An arginine projects from a helix of the chorismate mutase of Photobacterium damselae, offering a binder both a charged tip and a long, greasy stem. This enzyme was the target for a three-helix minibinder of 65 residues. All structures and outcomes here were computed, so they express a model's expectation of binding and were not measured.

Target sequence: MGNIILIFLLSAVTWPSHADELSNKIFNKINERMSLMPDVAIYKANNNLPIEDLEREALILKVSTSISEKRGLDVKSYQIFLGSLISSAKTIQYRVRAESASNKKDRLIARDLKAMVRPELLRLGDEINKDIYEYLRSGRNFSDCQYEYFKQIVTNPYLKESDKTVIFEALKQVRLKA

Starting binder: GVTAEELREELKNLLAEDNPEDFFEKAEAFYDYIMDVLEENEDGDEELDEAIDAALSALLFPDDL

In silico complex, binder last:
Amino acid sequence: MGNIILIFLLSAVTWPSHADELSNKIFNKINERMSLMPDVAIYKANNNLPIEDLEREALILKVSTSISEKRGLDVKSYQIFLGSLISSAKTIQYRVRAESASNKKDRLIARDLKAMVRPELLRLGDEINKDIYEYLRSGRNFSDCQYEYFKQIVTNPYLKESDKTVIFEALKQVRLKA
Amino acid sequence: GVTAEELREELKNLLAEDNPEDFFEKAEAFYDYIMDVLEENEDGDEELDEAIDAALSALLFPDDL
């Protein structure tokens, strides 16, 4: 009785690709975004600004609910992924600050936050979110076989392998809105 | 109502703020503004919807995280 629906659901499952060009594109954008975090850390240090801003992060949480609904992503799973990116961004910034303090630098040099860094952070963030939606909508998913490609692409010197594992595990859990 | 061009101009003005404390205050107010605009855009003006999406994305992926 009624197994036609089960067969249809099984036939809709696509085989995930280990060398999927679309997933590598997403990994490259994550890496690019993380590569801007040293510039952010230097700007904050030069202006005596804290790295952590919990009120700003609370606003990000509110926004994530709204944009997940608009773009068709499951709120909870997307917020966990976003949280992993925020945590990694802060980790990079803290490690840059610690390195700078131990080296007793006379001054720090960063790309212009407003003219160079901010436009790229905004573009990359938007594209990561949209690309994840389109990837999942096409019937693809992120799986363990892609982790080696993720590690090869996400090469930020301030991220440890454990940091990369947290990001990738959260990315695997992102789902479309029910 | 609010047009896509008006929303984009407000986003541009927010992103031009150099003072981090003023930026955060304006970003919170801007989110509330976006939510009001989104609620009013129930009929789905496509250009306005794209501007709302871009504004939310800018607040989601901030220039400092």

The arginine, Arg118, belonged to a mostly helical site where nonpolar residues such as Ile60, Val63, Ile67 and Leu122 lay among charged ones, including Arg33, Lys44, Arg56 and Lys70. The starting binder faced it mainly with its third helix. Each mutant was made from, and compared with, the best design up to that point, called the parent.

## Mutant 1: Phe61Ile

The binder's Phe61, in the third helix, rested against the target's Arg33, Leu82 and Gly125. With Phe61Ile, computed binding fell sharply, and the change was discarded. The model could not place the mutant reliably, so no new contacts could be read. In this parent's arrangement, a shorter, branched side chain may have been unable to span the space that the ring filled.

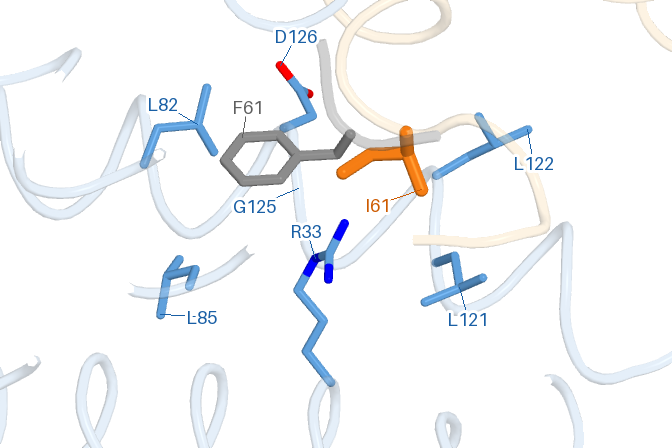
Phe61Ile near the target's Arg33, Leu82, Leu122 and Gly125, with the old side chain gray, the new one orange and target residues blue. The close-ups each come from a single predicted structure, whose polar contacts are dashed; some don't hold up in repeat predictions, and the text doesn't count them.

## Mutant 2: Phe24His + Leu65Lys

Phe24, in the binder's second helix, lay against the target's Glu55 and Arg56. The terminal Leu65 touched the target's Ile60, Ile86 and Lys90, and its backbone hydrogen-bonded to Arg33. Phe24His + Leu65Lys ranked far lower and was dropped. No dependable binding mode emerged. Both changes made a nonpolar contact more polar, and the lysine added positive charge near basic target residues, but either could have been responsible.

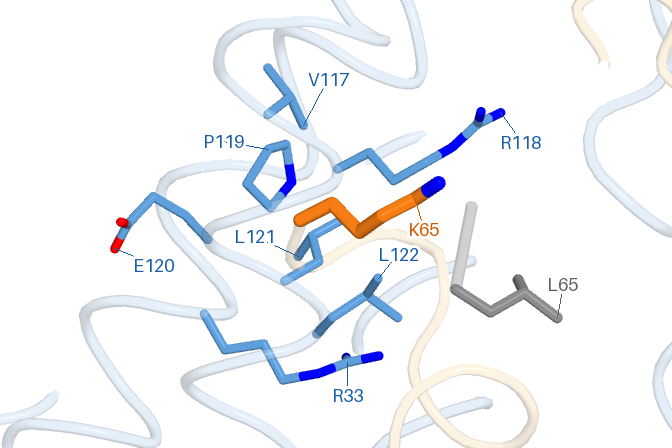
Leu65Lys, laid onto the parent's pose, with the target's Arg33, Arg118, Leu121 and Leu122.

## Mutant 3: Leu60Pro

Leu60 of the binder's third helix nestled among the target's Val63, Ser64, Ile67 and Tyr78. Leu60Pro was predicted to bind much worse and was not kept. Its position on the target was uncertain. Proline lacks both leucine's reach and the amide hydrogen needed for helical bonding, so it probably removed a hydrophobic anchor while distorting the helix.

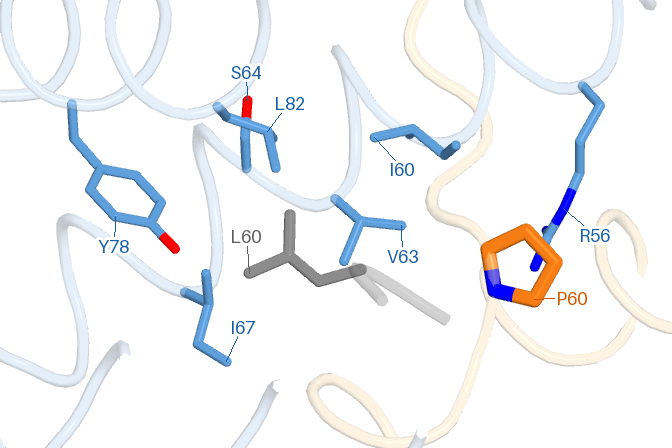
Leu60Pro, laid onto the parent's pose, with the target's Val63, Ser64, Ile67 and Tyr78.

## Mutant 4: Leu65Val

Leu65Val shortened the binder's terminal side chain, which had reached the target's Ile60, Ile86 and Lys90. The mutant outperformed the parent in silico and took its place. Valine retained the Ile86 contact and the backbone hydrogen bond to Arg33, but gave up Ile60 and Lys90. These losses do not explain the gain, although a compact nonpolar residue may have been easier to accommodate.

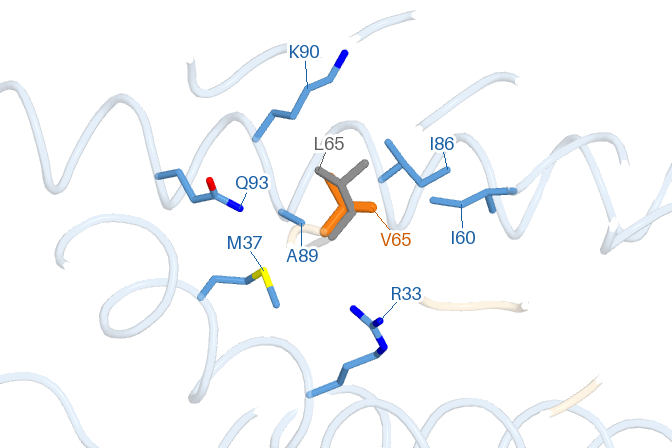
Leu65Val with the target's Arg33, Ile60, Ile86 and Lys90.

## Mutant 5: Asp53Met

The binder's Asp53, in the third helix, leaned on the target's Lys70 and formed a salt bridge with Arg71. Asp53Met sent computed binding steeply down, so aspartate stayed. Methionine touched the target's Ile67, Lys70 and Arg71 but could not pair with a charge. Elsewhere, the binder's Tyr31 lost its hydrogen bond to the backbone of the target's Lys62. Nonpolar contact was probably a poor substitute for a carboxylate at this basic patch.

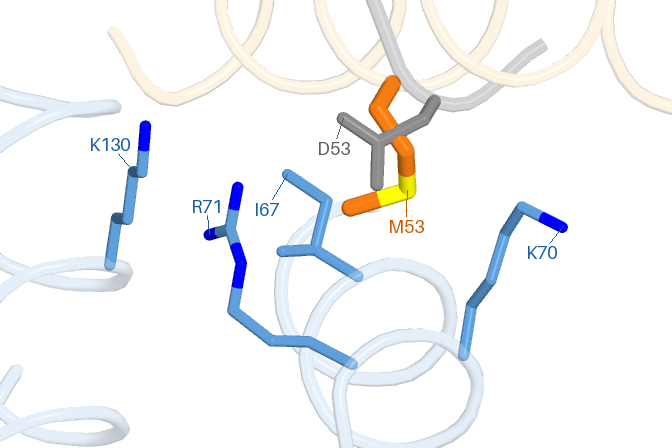
Asp53Met with the target's Ile67, Lys70 and Arg71.

## Mutant 6: Pro62Val

Near the end of the binder's third helix, Pro62 touched the target's Ile60. Pro62Val ranked higher and became the parent. Valine lay against the target's Arg118, and its neighbors rearranged. The binder's Phe61 left Arg33 and Leu82 and joined Ala58 against the target's Leu122, while the binder's Asp64 gained a salt bridge to Arg33. Removing proline's backbone constraint may have let this segment settle better while remaining nonpolar.

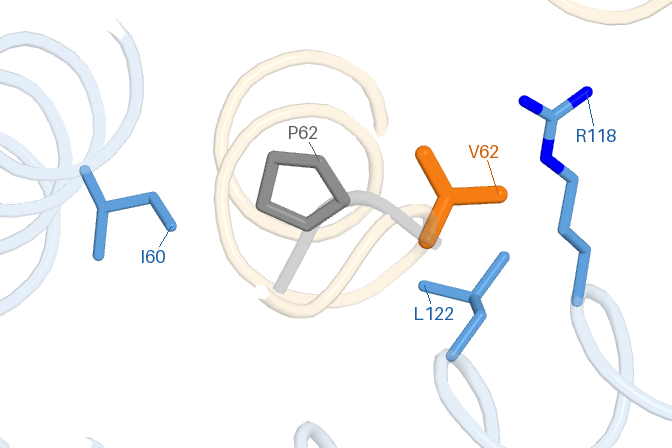
Pro62Val with the target's Ile60, Arg118 and Leu122.

## Mutant 7: Pro20Phe + Tyr31Leu + Val65Ile

In the binder's second helix, Pro20 touched the target's Leu49, while Tyr31 covered Leu59, Lys62 and Val63 and hydrogen-bonded to Ser66. The binder's Val65 now met the target's Arg56, Glu57, Ile60 and Ile86, with a backbone hydrogen bond to Lys44. Pro20Phe + Tyr31Leu + Val65Ile underperformed by a wide margin in silico and was set aside.

Phe20 only grazed the target's Arg56 and Arg118, and Leu31 retained just Lys62 and Val63. Ile65 lay against Arg33, Ile60 and Ile86, its backbone bonded to Arg33. Losing the tyrosine hydroxyl or the Leu49 contact could have been costly, but no change was tested alone.

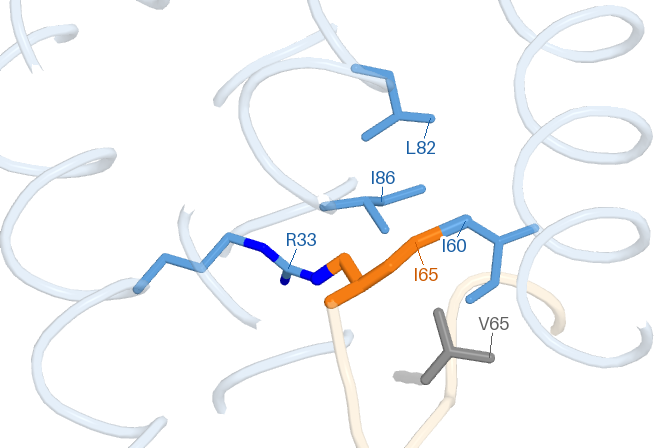
Val65Ile, with the parent laid onto the new pose, near the target's Arg33, Ile60, Leu82 and Ile86.

## Mutant 8: Leu15Met + Phe61Ile + Asp64Phe

Leu15, in the binder's first helix, only brushed the target's Lys114. The binder's Phe61 lay along the target's Leu122, Gly125, Asp126 and Asn129, with a backbone hydrogen bond to Arg33, and Asp64 paired with Arg33 and touched Met37. Leu15Met + Phe61Ile + Asp64Phe was predicted to bind better, and all three changes were carried forward.

Met15 made only glancing contact with the target's Leu122. Ile61 settled against Arg118, Leu121 and Leu122, and Phe64 against Met37, Val40 and Leu121. The binder's Asp63 also gained a salt bridge to Lys44. The new hydrophobic cluster plausibly outweighed the lost pairing with Arg33, though no single change could be credited. Phe61Ile had fared badly in the starting design, so its effect evidently depended on the rest of the binder.

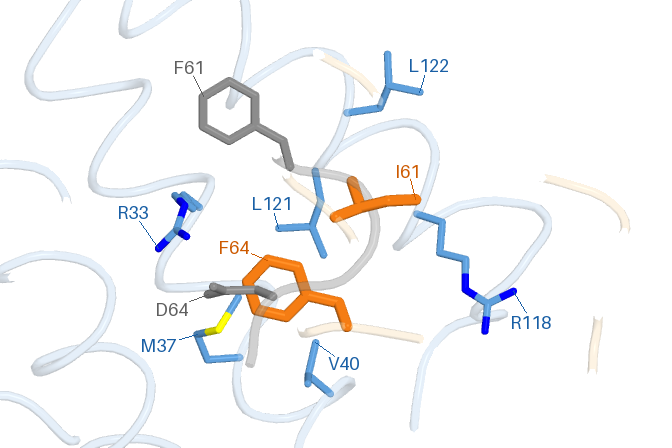
Asp64Phe and Phe61Ile, with the parent laid onto the new pose, near the target's Met37, Val40, Arg118, Leu121 and Leu122.

## Mutant 9: Glu21Pro

Glu21, early in the binder's second helix, had only slight contact with the target's Arg56. Computed binding dropped heavily with Glu21Pro, which was rejected. The proline made no lasting contact, and the binder shifted. Its Asp18 lost a salt bridge to the target's Lys114, and Pro20 lost both Leu49 and a backbone hydrogen bond to Arg56, despite gains elsewhere at Ser66 and Arg71. Consecutive prolines may have reshaped the turn that presented these residues.

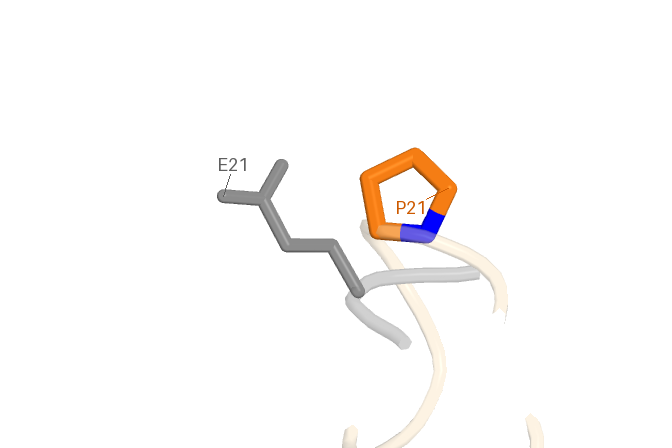
Glu21Pro, with the parent laid onto the new pose and no target residue near enough to be drawn.

## Mutant 10: Ala58Arg

The small Ala58 of the binder's third helix sat against the target's Leu122. Ala58Arg ranked far below the parent and went no further. The model found no convincing placement for it. A long, charged side chain probably suited neither the close nonpolar contact nor the generally basic surroundings.

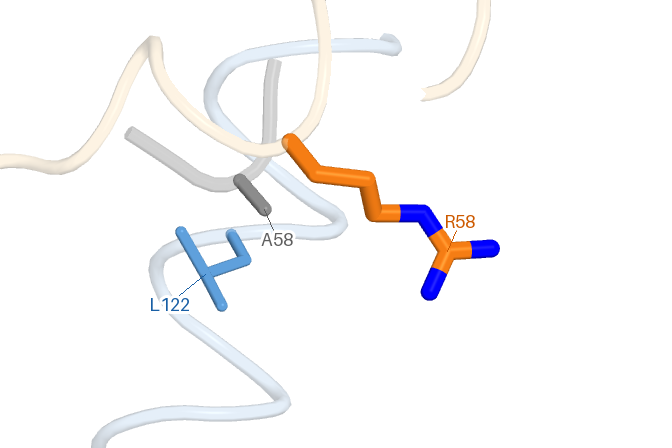
Ala58Arg beside the target's Leu122.

## Mutant 11: Asp63Gln

The binder's Asp63 held the target's Lys44 through a salt bridge and a backbone hydrogen bond, touched Ile60, and lay near the like-charged Glu57. Asp63Gln left computed binding essentially unchanged, and the parent was retained. Glutamine preserved the backbone bond and the Ile60 contact, and also reached Ile86. Losing an attraction and a repulsion together may have balanced out.

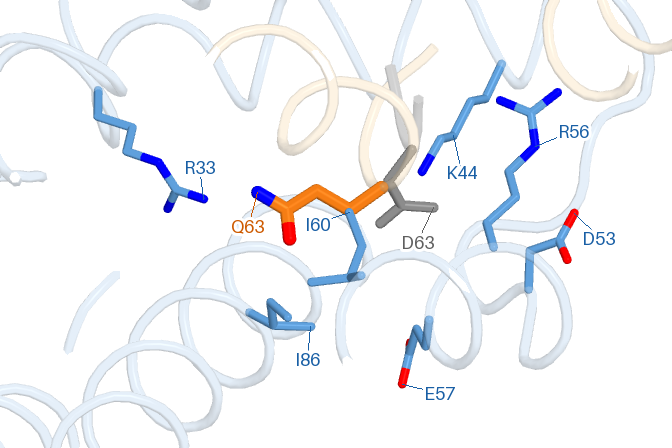
Asp63Gln with the target's Lys44, Glu57, Ile60 and Ile86.

## Mutant 12: Val62Asn

In this parent, the binder's Val62 rested on the target's Arg56, Leu59 and Ile60, with a backbone hydrogen bond to Arg56. Val62Asn underperformed in silico, so valine remained. Asparagine merely skimmed Ile60. The binder's Ile61, Asp63 and Phe64 also lost their respective contacts with Arg118, Lys44 and Met37. A polar amide probably fitted this greasy surface poorly and unsettled its neighbors.

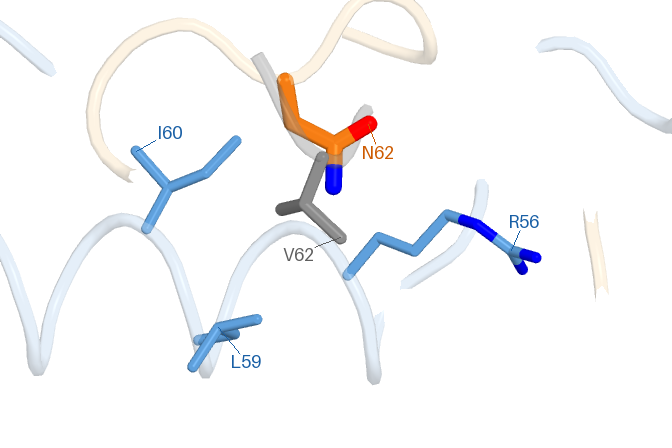
Val62Asn with the target's Arg56, Leu59 and Ile60.

## Mutant 13: Leu14Phe + Asp53Met

Leu14, in the binder's first helix, had no consistent target contact, while Asp53 now formed a salt bridge with the target's Lys70. Leu14Phe + Asp53Met was predicted to bind worse and was not adopted. Phe14 also stayed clear of the target, and Met53 again lay against Ile67, Lys70 and Arg71. Given the earlier result for Asp53Met alone, the lost charge was the likelier cause, although the phenylalanine may have contributed.

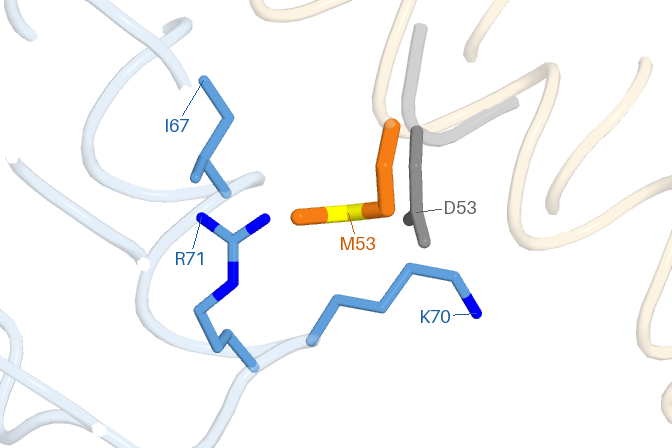
Asp53Met with the target's Ile67, Lys70 and Arg71.

## Mutant 14: Glu17Met

Glu17, in the loop after the binder's first helix, lay at the fringe of the target's Arg118. Glu17Met ranked about level with the parent and was not taken up. The methionine's backbone hydrogen-bonded to Arg118, while the binder's Asp63 lost its salt bridge to Lys44. The new bond required no particular side chain, and the glutamate had apparently contributed little.

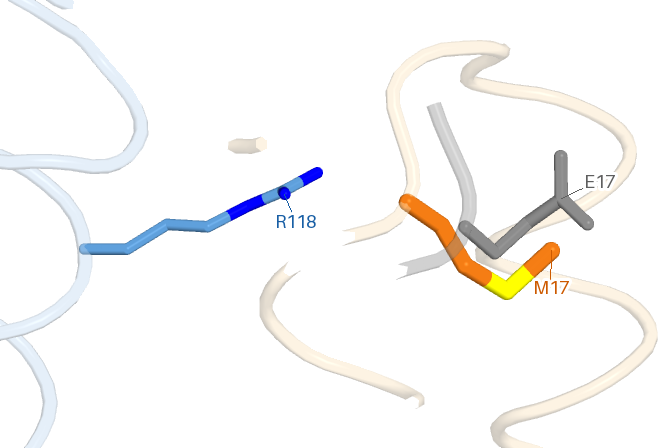
Glu17Met beside the target's Arg118.

## Mutant 15: Glu9Ala + Glu28Lys

Glu9, in the binder's first helix, made no persistent contact, and Glu28, in the second, just reached the target's Leu59. Computed binding went up with Glu9Ala + Glu28Lys, making it the new parent. Ala9 remained away from the target, and Lys28 stayed at the edge of Leu59, so the contacts did not explain the gain. The pair may have eased repulsion within this very acidic binder or steadied its helices.

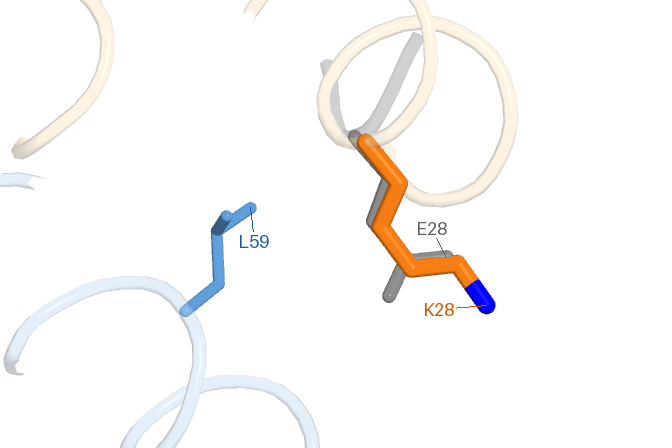
Glu28Lys beside the target's Leu59.

## Mutant 16: Leu56Ile

Leu56 of the binder's third helix pressed against the target's Ser66 and Ile67. Leu56Ile ranked lower, and leucine was kept. Isoleucine held those contacts and added Val63, but the binder's Leu60 lost Ile67, and Phe64 lost a backbone hydrogen bond to Arg118. Branching close to the backbone may have nudged the helix away from its better fit.

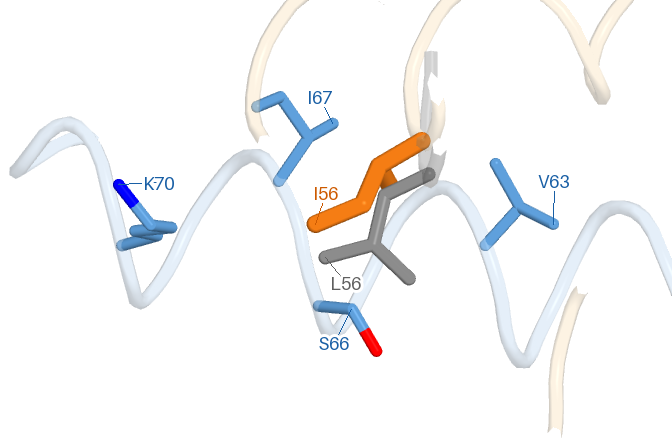
Leu56Ile with the target's Val63, Ser66, Ile67 and Lys70.

## The resulting design

The best design overall was mutant 15, which carried Glu9Ala + Leu15Met + Glu28Lys + Phe61Ile + Pro62Val + Asp64Phe + Leu65Val. It ranked far above the starting binder, and its interface was predicted with confidence.

Final binder: GVTAEELRAELKNLMAEDNPEDFFEKAKAFYDYIMDVLEENEDGDEELDEAIDAALSALLIVDFV

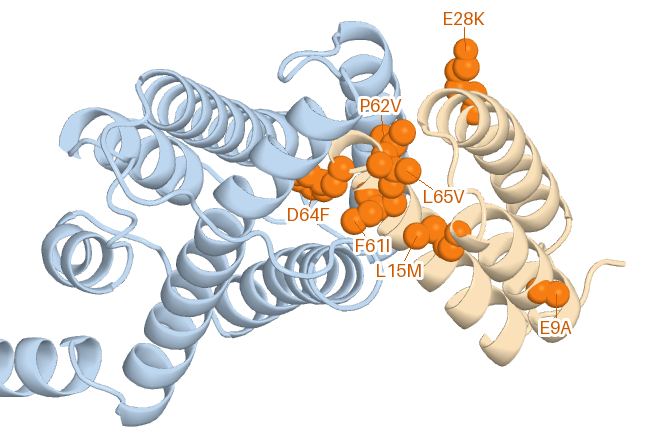
The whole final complex, with the target pale blue, the binder pale orange and the side chains that differ from the start shown as orange spheres.

## What the predictions favored

The predictions favored a nonpolar face on the binder's third helix. Leu56 and Leu60 covered the target's surface around Val63 and Ile67, a small Ala58 suited the approach to Leu122, and Val62 met Leu59 and Ile60. Ile61 and Phe64, favored as part of a combination, spanned the target's Met37, Val40, Arg118, Leu121 and Leu122. At the terminus, valine was preferred to leucine.

Around this core, the binder's Asp53 faced the target's Lys70 and Arg71, and appeared to need its negative charge. Asp49 and Asp18 paired with the target's Lys70 and Lys114, respectively. The second helix contributed Pro20 against Leu49, Phe24 against Glu55, Arg56 and Leu59, and Tyr31 with its hydrogen bond to Ser66, though none of these was varied alone. Binder positions 17 and 63 each tolerated a neutral replacement.

The predictions argued against proline at binder positions 21, 60 and 62, a bulky cation at 58, a polar amide at 62, a branch near the backbone at 56, and trading the acid at 53 for a nonpolar side chain.